The target is a DUF2867 domain-containing protein from Actinomycetota, and the sequence used here may be a single domain of it. The binder is a nanobody (VHH), numbered sequentially along its chain rather than by an antibody scheme.

Target sequence: MRQVAMPAAARTLSTLSRIGYEDAFLLETGQARDRTAEQWARAILEDAPIALRSALPWGWFALGLQHGSTRSDRFVLGWEVRRSTPDFVLLAASSRLGLPAELLFERRQHTLLFATFVQQENPMARAMWAGIAPPHRQVVRYLLEQAAARRETHDLDPRGSRTRLEGQKFSS

Starting nanobody: QVQLQESGGGLVQPGGSLRLSCAASGDVFSILVMGWYRQSPGKQRELVATIDVDGSTNHVYSVKGRFTISRENAKNAWYLQMNSLKPEDTGVYYCHAFIGGFRRSWGQGTQVTVSS

Folding the sequences together gives this model.
């Protein structure tokens, strides 16, 4: 996993009127297309360690981000699913403090992009985000490391360690 | 701030065992998730195992069934039991804490060498 320059095509998926901050991370994985982009977002955010899943919404609330229910399929850990295709999902949150933000997850054959867009609507919002950007990047790195580790414990298929002919019945 | 100190590394033959220990001091109440990472020569540091506040654990595929993360709350200590060691497990092992304020704390590392 590594931080990368924002792909130009990814930036066009944002719905913010102006992007004041952006970052992008690539996770290299054996089969990124075995999950939709939305399934990836849930695996990264909703399957994170319990302590982190509980702490992140409080941190976002302190930033003024307004989130929905964590119990609806219209949200991913409280982020609204604003746009969703098999290849990308755009999560969004409004802000009472001038920091509306989006999280973009985009799958390729062997990579997942995790991108963040933040609009900074006033000088206080800009100053607040300047202090938050470094810990935000650390959280993204940690979430991707966790998701990668869970896939490795999940992935039994490439080495033929799966049960042979599982689920196959030749009753003809 | 949280300070982490590893111990228990060393040289072991293939098939052998080691137990790594991590002692935490400082603001230990701020610890959200503890884990072990390793760095093999010429490679990036990678996650090996984590233990959450509820005691649930996660281990990467390459060590599942061989390594076990655990904790001892009375001592503010965490362990990595490493069994059936292989030469590819050679590297520097780091204790890691994800702490409040969304910061990360690292130990200094302990060398594990698996060699005949």
């Amino acid at each position: 996993m590594r931080q990368v320059a924002m792909p130009a095509a990814a930036r066009t998926l944002s719905t913010l009127s102006r992007i004041g901050y952006e970052d992008a991370f690539l996770l290299e994985t054996g089969q990124a297309r075995d999950r939709t982009a939305e399934q990836w977002a849930r695996a990264i955010l909703e399957d994170a360690p319990i302590a982190l899943r509980s702490a992140l919404p409080w941190g976002w609330f302190a930033l003024g981000l307004q989130h929905g229910s964590t119990r609806s399929d219209r949200f991913v850990l409280g982020w609204e699913v604003r746009r969703s295709t098999p290849d990308f999902v755009l999560l969004a949150a409004s802000s009472r403090l001038g920091l509306p933000a989006e999280l973009l997850f985009e799958r390729r054959q062997h990579t997942l992009l995790f991108a963040t867009f933040v609009q900074q609507e006033n000088p206080m919002a800009r100053a607040m985000w300047a202090g938050i950007a470094p810990p935000h990047r650390q959280v993204v790195r940690y979430l991707l490391e966790q998701a990668a580790a869970r896939r490795e414990t999940h992935d039994l298929d490439p080495r033929g360690s799966r049960t042979r002919l599982e689920g196959q019945k030749f009753s003809s | 701030q949280v300070q982490l100190q590893e111990s228990g590394g060393g040289l072991v033959q293939p098939g052998g065992s080691l137990r790594l220990s991590c002692a935490a001091s400082g603001d230990v109440f701020s610890i959200l998730v503890m884990g072990w990472y390793r760095q093999s020569p010429g490679k990036q540091r990678e996650l090996v195992a984590t233990i959450d506040v509820d005691g649930s654990t996660n281990h990467v595929y390459s060590v599942k069934g061989r390594f076990t993360i655990s904790r001892e709350n009375a001592k503010n200590a965490w362990y990595l039991q490493m069994n059936s060691l292989k030469p590819e497990d050679t590297g520097v092992y780091y204790c890691h804490a994800f702490i409040g304020g969304f910061r990360r704390s690292w130990g200094q590392g302990t060398q594990v060498t698996v060699s005949s």

The site is mostly helical. One stretch of the target runs from the loop residue P49 through I50, A51, L52, A55 and L56, and is largely nonpolar. Another runs from P135 to L156 and mixes nonpolar side chains such as V139 and Y142 with polar ones such as Q138, E145 and Q146. The nanobody starts with CDR1 and CDR2 against the first stretch, framework residues against the second, and CDR3 spanning both.

All structures and binding effects here come from evaluating computer-generated interfaces, and none is measured. Each trial mutates the template, meaning the best design so far, and its mutations carry forward only if the variant ranks higher.

## Trial 1: positions 52, 54 and 98

Given D52→E + D54→R + F98→H, the model expects much weaker binding, and no reliable pose emerges. In the template, binder D52 lies against target P49 and I50 and hydrogen-bonds to the backbone of I50 and A51, while binder F98 contacts target L52, V139 and Y142. Glutamate may overreach those backbone groups, and histidine is more polar than phenylalanine. Binder D54 only grazes target I50, so its charge reversal is harder to interpret.

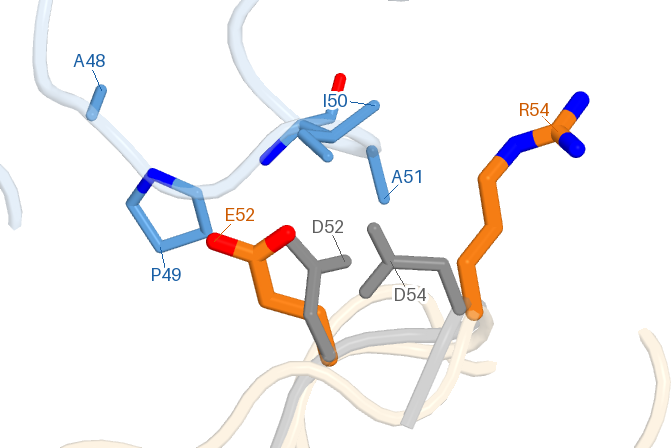
D52→E + D54→R laid onto the template's pose near target P49, I50 and A51, with old side chains gray, new ones orange and target residues blue. In every panel, a dashed line is a polar contact in that particular model; only those that persist from model to model count as bonds in the text.

## Trial 2: positions 58, 99 and 102

N58→S + I99→T + F102→W makes the nanobody bind about the same in the prediction, so the template stays. Binder F102 rests on target L52, A55, L56 and V139. Tryptophan trades L52 for P135 and keeps the rest, suggesting that this nonpolar patch has room for a larger ring. Position 58 loses only glancing contacts, and position 99 has no consistent contact before or after.

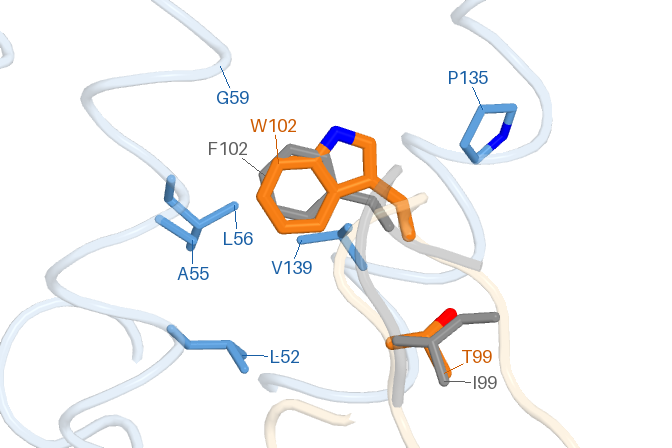
F102→W + I99→T, with target L52, A55, L56, P135 and V139.

## Trial 3: positions 102 and 104

Relative to the template, F102→P + R104→L is predicted to strongly disfavor complex formation. Binder R104 lies along target Q138 and Y142 and forms a salt bridge with E145, which leucine cannot do. Proline lacks the reach of the ring at 102. The nanobody adopts a different pose, in which neither new residue keeps a steady hold on the target.

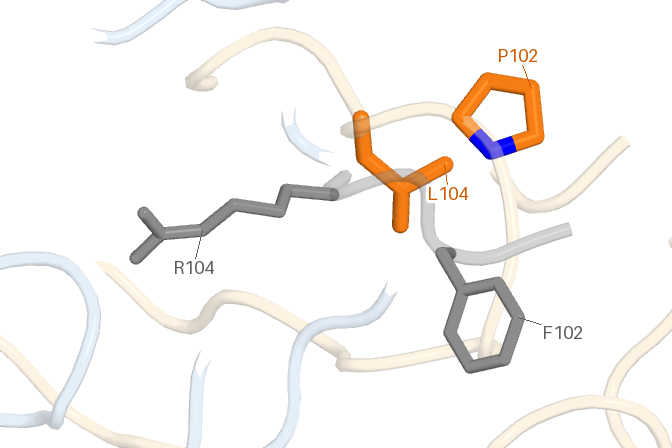
F102→P + R104→L, with the old binder laid onto the new pose and no target residue close enough to draw.

## Trial 4: positions 52, 102 and 104

With D52→S + F102→T + R104→S, expected binding is greatly diminished and the pose is uncertain. Small hydroxyl side chains replace the binder's backbone-binding aspartate, the ring on the nonpolar patch and the partner of target E145. Any of these losses could explain the result.

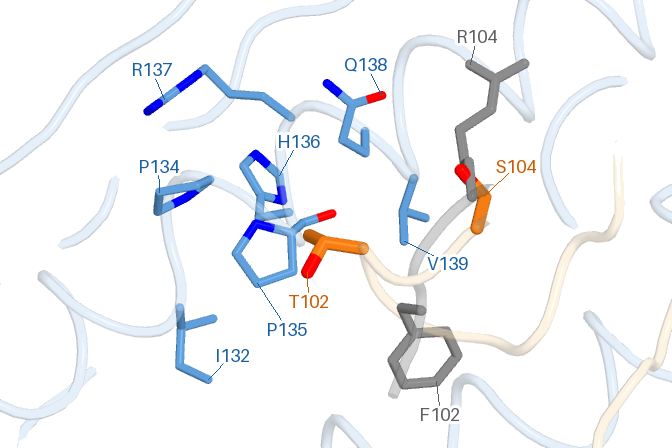
F102→T + R104→S laid onto the template's pose, near target P135, Q138 and V139.

## Trial 5: positions 33, 53 and 102

V33→P + V53→T + F102→W leaves predicted binding roughly unchanged, and the template stays. The pose shifts. In CDR1, proline keeps the valine's contact with target P49 and exchanges Y142 for A51 and L52, while binder T50 gains a hydrogen bond to target Q146. However, binder W102 contacts only target V139, and binder T53 just brushes target I50 and A51, where valine sat against A51. Gains and losses may cancel.

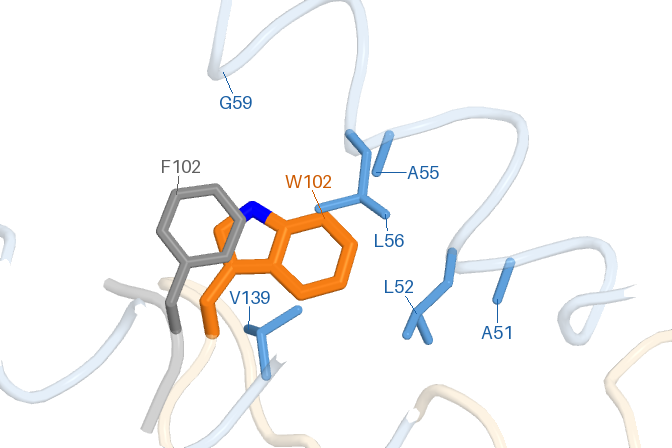
F102→W, with target A51, L52, A55, L56 and V139.

## Trial 6: positions 58 and 102

Against the template, N58→S + F102→W seems to leave modelled complex formation about the same, and is not kept. Tryptophan again covers target A55, L56, P135 and V139, and serine gives up the asparagine's faint contacts with target Q146, A149, R150 and T153. This is trial 2 without I99→T, so that mutation makes little apparent difference in this setting.

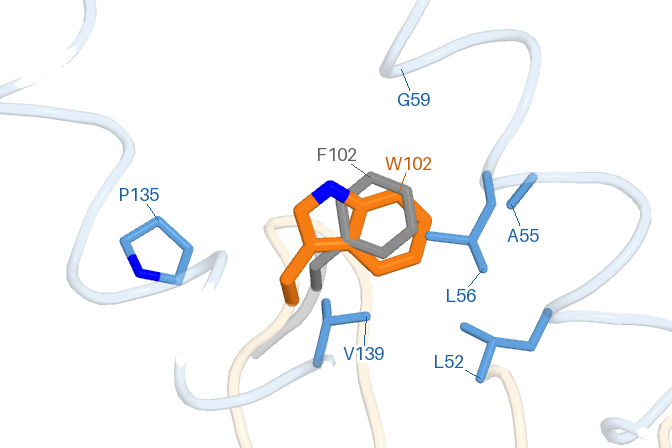
F102→W, with target L52, A55, L56, P135 and V139.

## Trial 7: positions 98 and 102

Given F98→Y + F102→H, the model expects far poorer binding and cannot place the nanobody with confidence. Both original phenylalanines contact target L52 and V139. Their replacements are still aromatic but bring polar groups to that greasy surface, so a ring alone may not be enough.

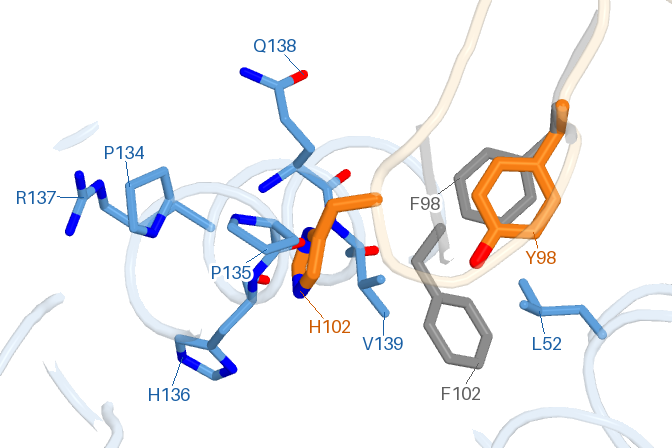
F98→Y + F102→H laid onto the template's pose, near target L52, P135, Q138 and V139.

## Trial 8: positions 33 and 99

V33→T + I99→S makes the nanobody a much worse predicted binder, with no dependable pose. Binder V33 sits against target P49 and Y142, and threonine puts a hydroxyl in place of one of its methyl groups, which may be costly to bury. Binder I99 has no steady contact, though serine could affect the shape of CDR3.

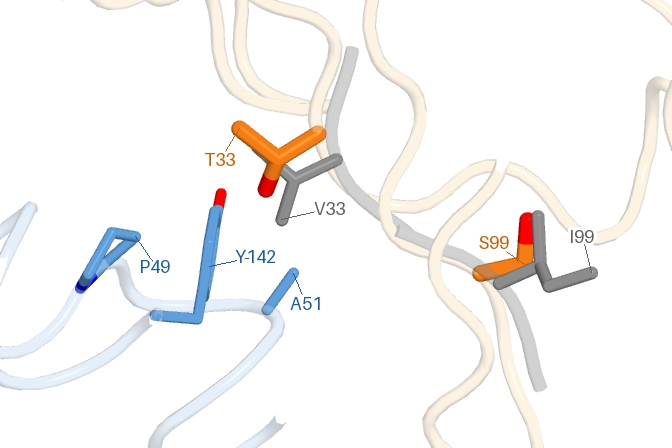
V33→T + I99→S, with target P49, A51 and Y142.

## Trial 9: positions 33, 52 and 98

Compared with the template, V33→F + D52→N + F98→I appears to strongly disfavor the computed complex, leaving its pose unresolved. Phenylalanine may crowd target P49 and Y142. Asparagine keeps the aspartate's size but loses its charge beside the target backbone, and isoleucine lacks the flat face that F98 presents to target Y142.

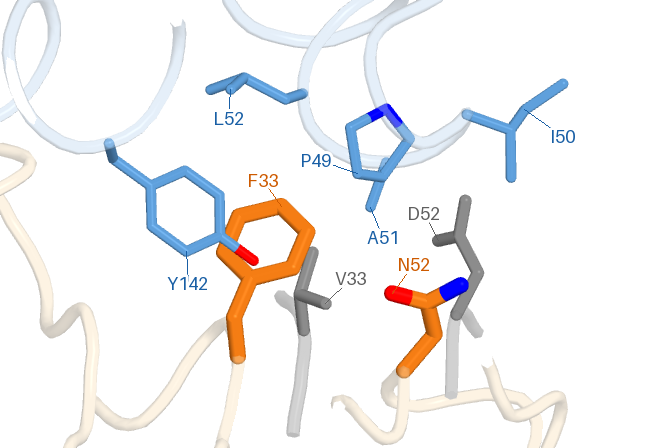
V33→F + D52→N, with target P49, I50, A51, L52 and Y142.

## Trial 10: positions 96 and 104

For H96→Y + R104→I, expected binding falls sharply and no trustworthy pose is found. Both original residues lean on target Y142. Tyrosine needs more room than histidine, and isoleucine cannot pair with target E145. Loss of that salt bridge is a plausible cause shared with trials 3 and 4.

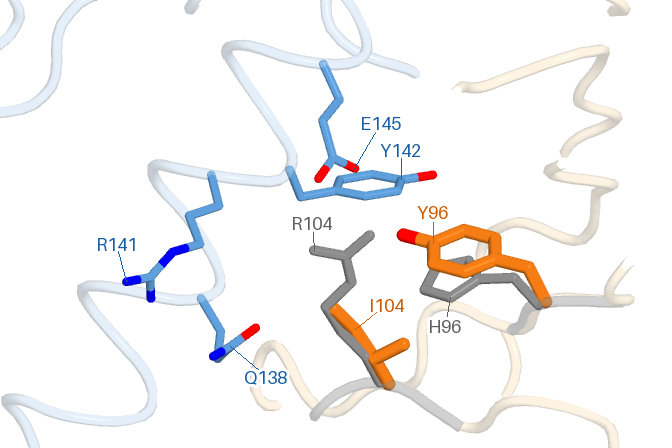
H96→Y + R104→I laid onto the template's pose, near target Q138, R141, Y142 and E145.

## Trial 11: positions 52 and 98

D52→Q + F98→N makes predicted binding far worse, and the model settles on no clear pose. Glutamine is longer than aspartate and neutral, which may suit the backbone of target I50 and A51 poorly. Asparagine offers a small polar amide where a ring covered target L52, V139 and Y142.

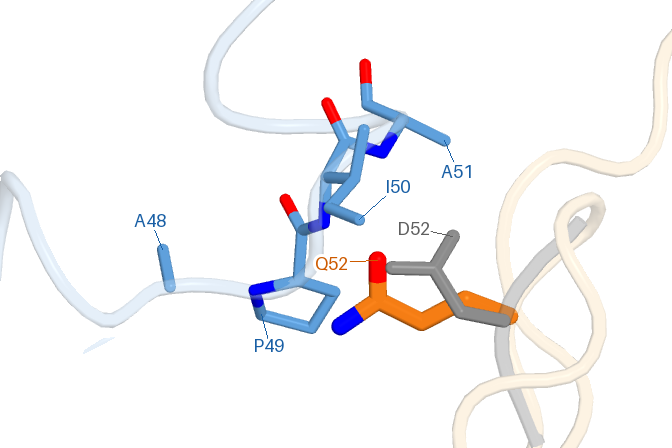
D52→Q laid onto the template's pose, near target A48, P49, I50 and A51.

## Trial 12: positions 50 and 102

Relative to the template, T50→P + F102→T is predicted to weigh heavily against complex formation, with the pose left uncertain. Binder T50 only skims target Y142 and Q146, but proline could distort the strand leading to binder D52. Threonine at 102 is probably too small and polar for the patch around target L56 and V139.

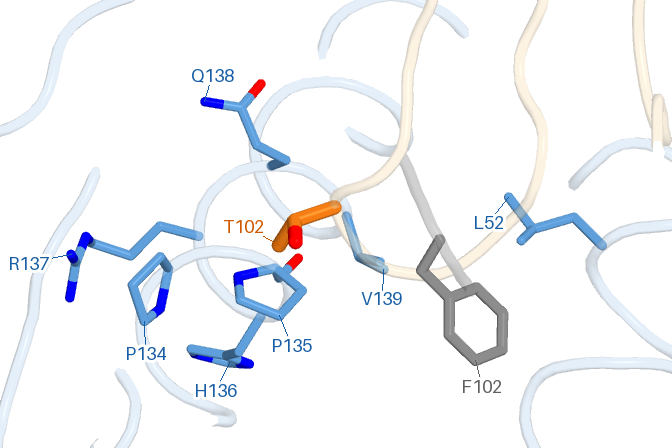
F102→T laid onto the template's pose, near target L52, P135, Q138 and V139.

## Trial 13: positions 32, 52 and 54

Given L32→M + D52→P + D54→E, the model expects greatly reduced binding and offers no reliable pose. Methionine is a mild substitute for the leucine touching target A51, and glutamate preserves the charge at a peripheral position. Proline at 52 is the likeliest cause, since its side chain cannot hydrogen-bond to the target backbone.

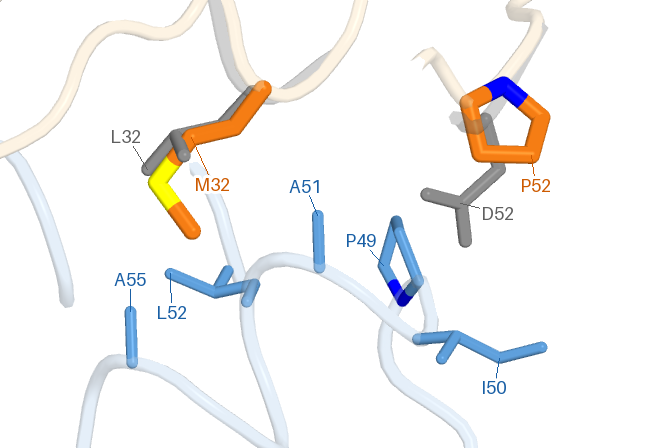
L32→M + D52→P laid onto the template's pose, near target P49, I50, A51, L52 and A55.

## Trial 14: positions 53 and 99

V53→T + I99→T makes the nanobody bind better in the prediction, and this variant becomes the template. Binder T53 rests on target A51 as valine did, and position 99 still has no steady contact, so the contacts do not explain the gain. Each mutation appeared earlier in a neutral combination, and neither can take the credit alone.

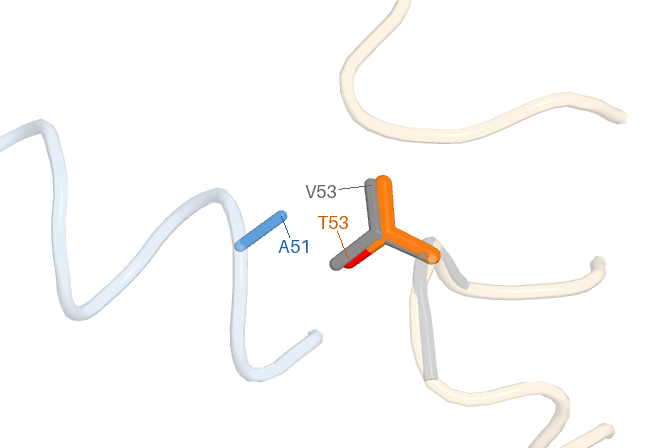
V53→T beside target A51.

## Trial 15: positions 98 and 104

Relative to the new template, F98→Y + R104→H seems to strongly disfavor the modelled complex, whose pose becomes unreliable. Tyrosine adds a hydroxyl near target L52 and V139. Histidine is shorter than arginine and mostly uncharged at neutral pH, making it a doubtful partner for target E145.

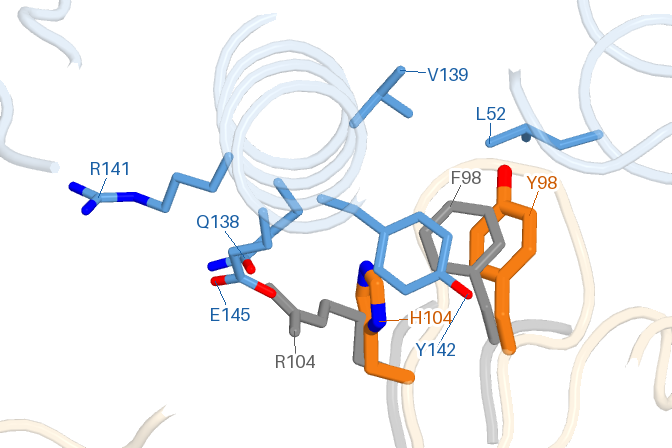
F98→Y + R104→H laid onto the template's pose, near target L52, Q138, V139, Y142 and E145.

## Trial 16: positions 33, 50 and 102

With V33→T + T50→A + F102→L, the model expects much weaker binding and finds no convincing pose. Threonine again brings polarity beside target P49, and alanine removes the hydroxyl near target Q146. Leucine is hydrophobic but may cover less of the patch than a ring does. Since V33→T also features in the drop in trial 8, leucine need not be responsible.

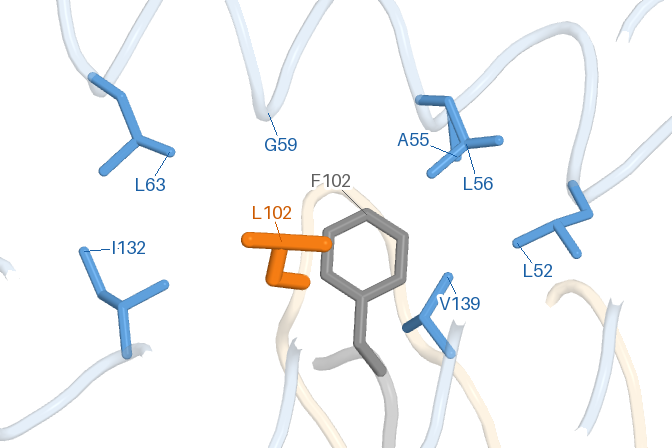
F102→L, with target L52, A55, L56 and V139.

## Trial 17: positions 29, 33 and 102

F29→S + V33→P + F102→W improves predicted binding, and all three mutations carry forward. Binder P33 contacts target P49, A51 and L52, while binder W102 covers target A55, L56 and V139. Binder T50 gains a hydrogen bond to target Q146 and binder Y61 picks up target L156, although binder F98 loses target L52. Position 29 has no steady contact either way.

This design differs from the neutral trial 5 only by F29→S and I99→T. Its tryptophan sits more fully on the patch, so those two mutations may act indirectly through loop shape.

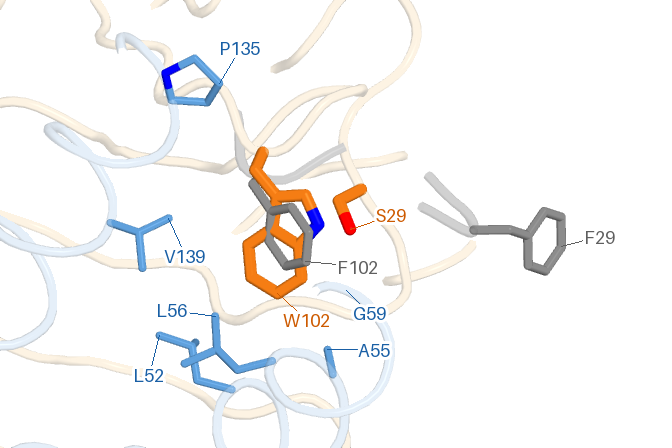
F29→S + F102→W, with target L52, A55, L56, P135 and V139.

## The resulting design

The best design overall comes from trial 17 and carries F29→S + V33→P + V53→T + I99→T + F102→W. Its interface is modelled with confidence, and its predicted binding is far better than that of the starting nanobody.

Final nanobody: QVQLQESGGGLVQPGGSLRLSCAASGDVSSILPMGWYRQSPGKQRELVATIDTDGSTNHVYSVKGRFTISRENAKNAWYLQMNSLKPEDTGVYYCHAFTGGWRRSWGQGTQVTVSS

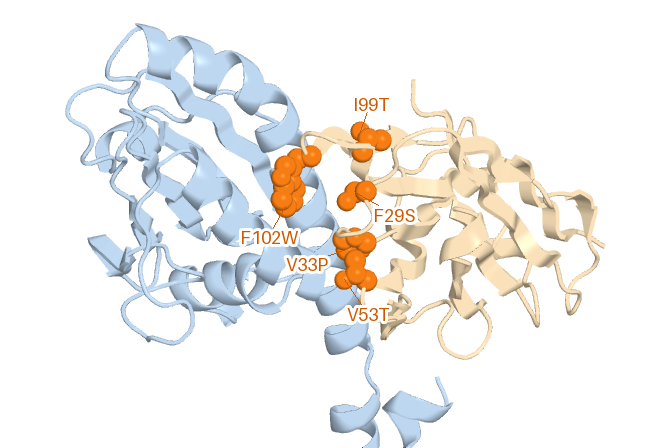
The whole final complex, with the target pale blue, the binder pale orange and side chains that differ from the start as orange spheres.

## What the target wants

The predictions favor a large hydrophobic ring, tryptophan or phenylalanine, at binder position 102 over target A55, L56 and V139. They favor phenylalanine at 98 against target Y142, with binder H96 alongside, and a compact nonpolar residue, proline or valine, at 33 against target P49.

The favored polar anchors are a short acidic side chain at binder position 52, for the backbone of target I50 and A51, and arginine at 104, for target E145. Every variant replacing D52, F98 or R104 ranks far worse, though always with other mutations present. In the final model, binder Y37 and T50 also hydrogen-bond to target E145 and Q146, and binder L47, V60 and Y61 line the helix from target Q146 to L156. Of these, only T50 is varied in the trials.

Binder positions 29, 53, 58 and 99 can accept small polar residues in some combinations. The predictions argue against changing the length or charge of the anchors, against smaller or more polar residues at 98 and 102, and against threonine or a bulky ring at 33.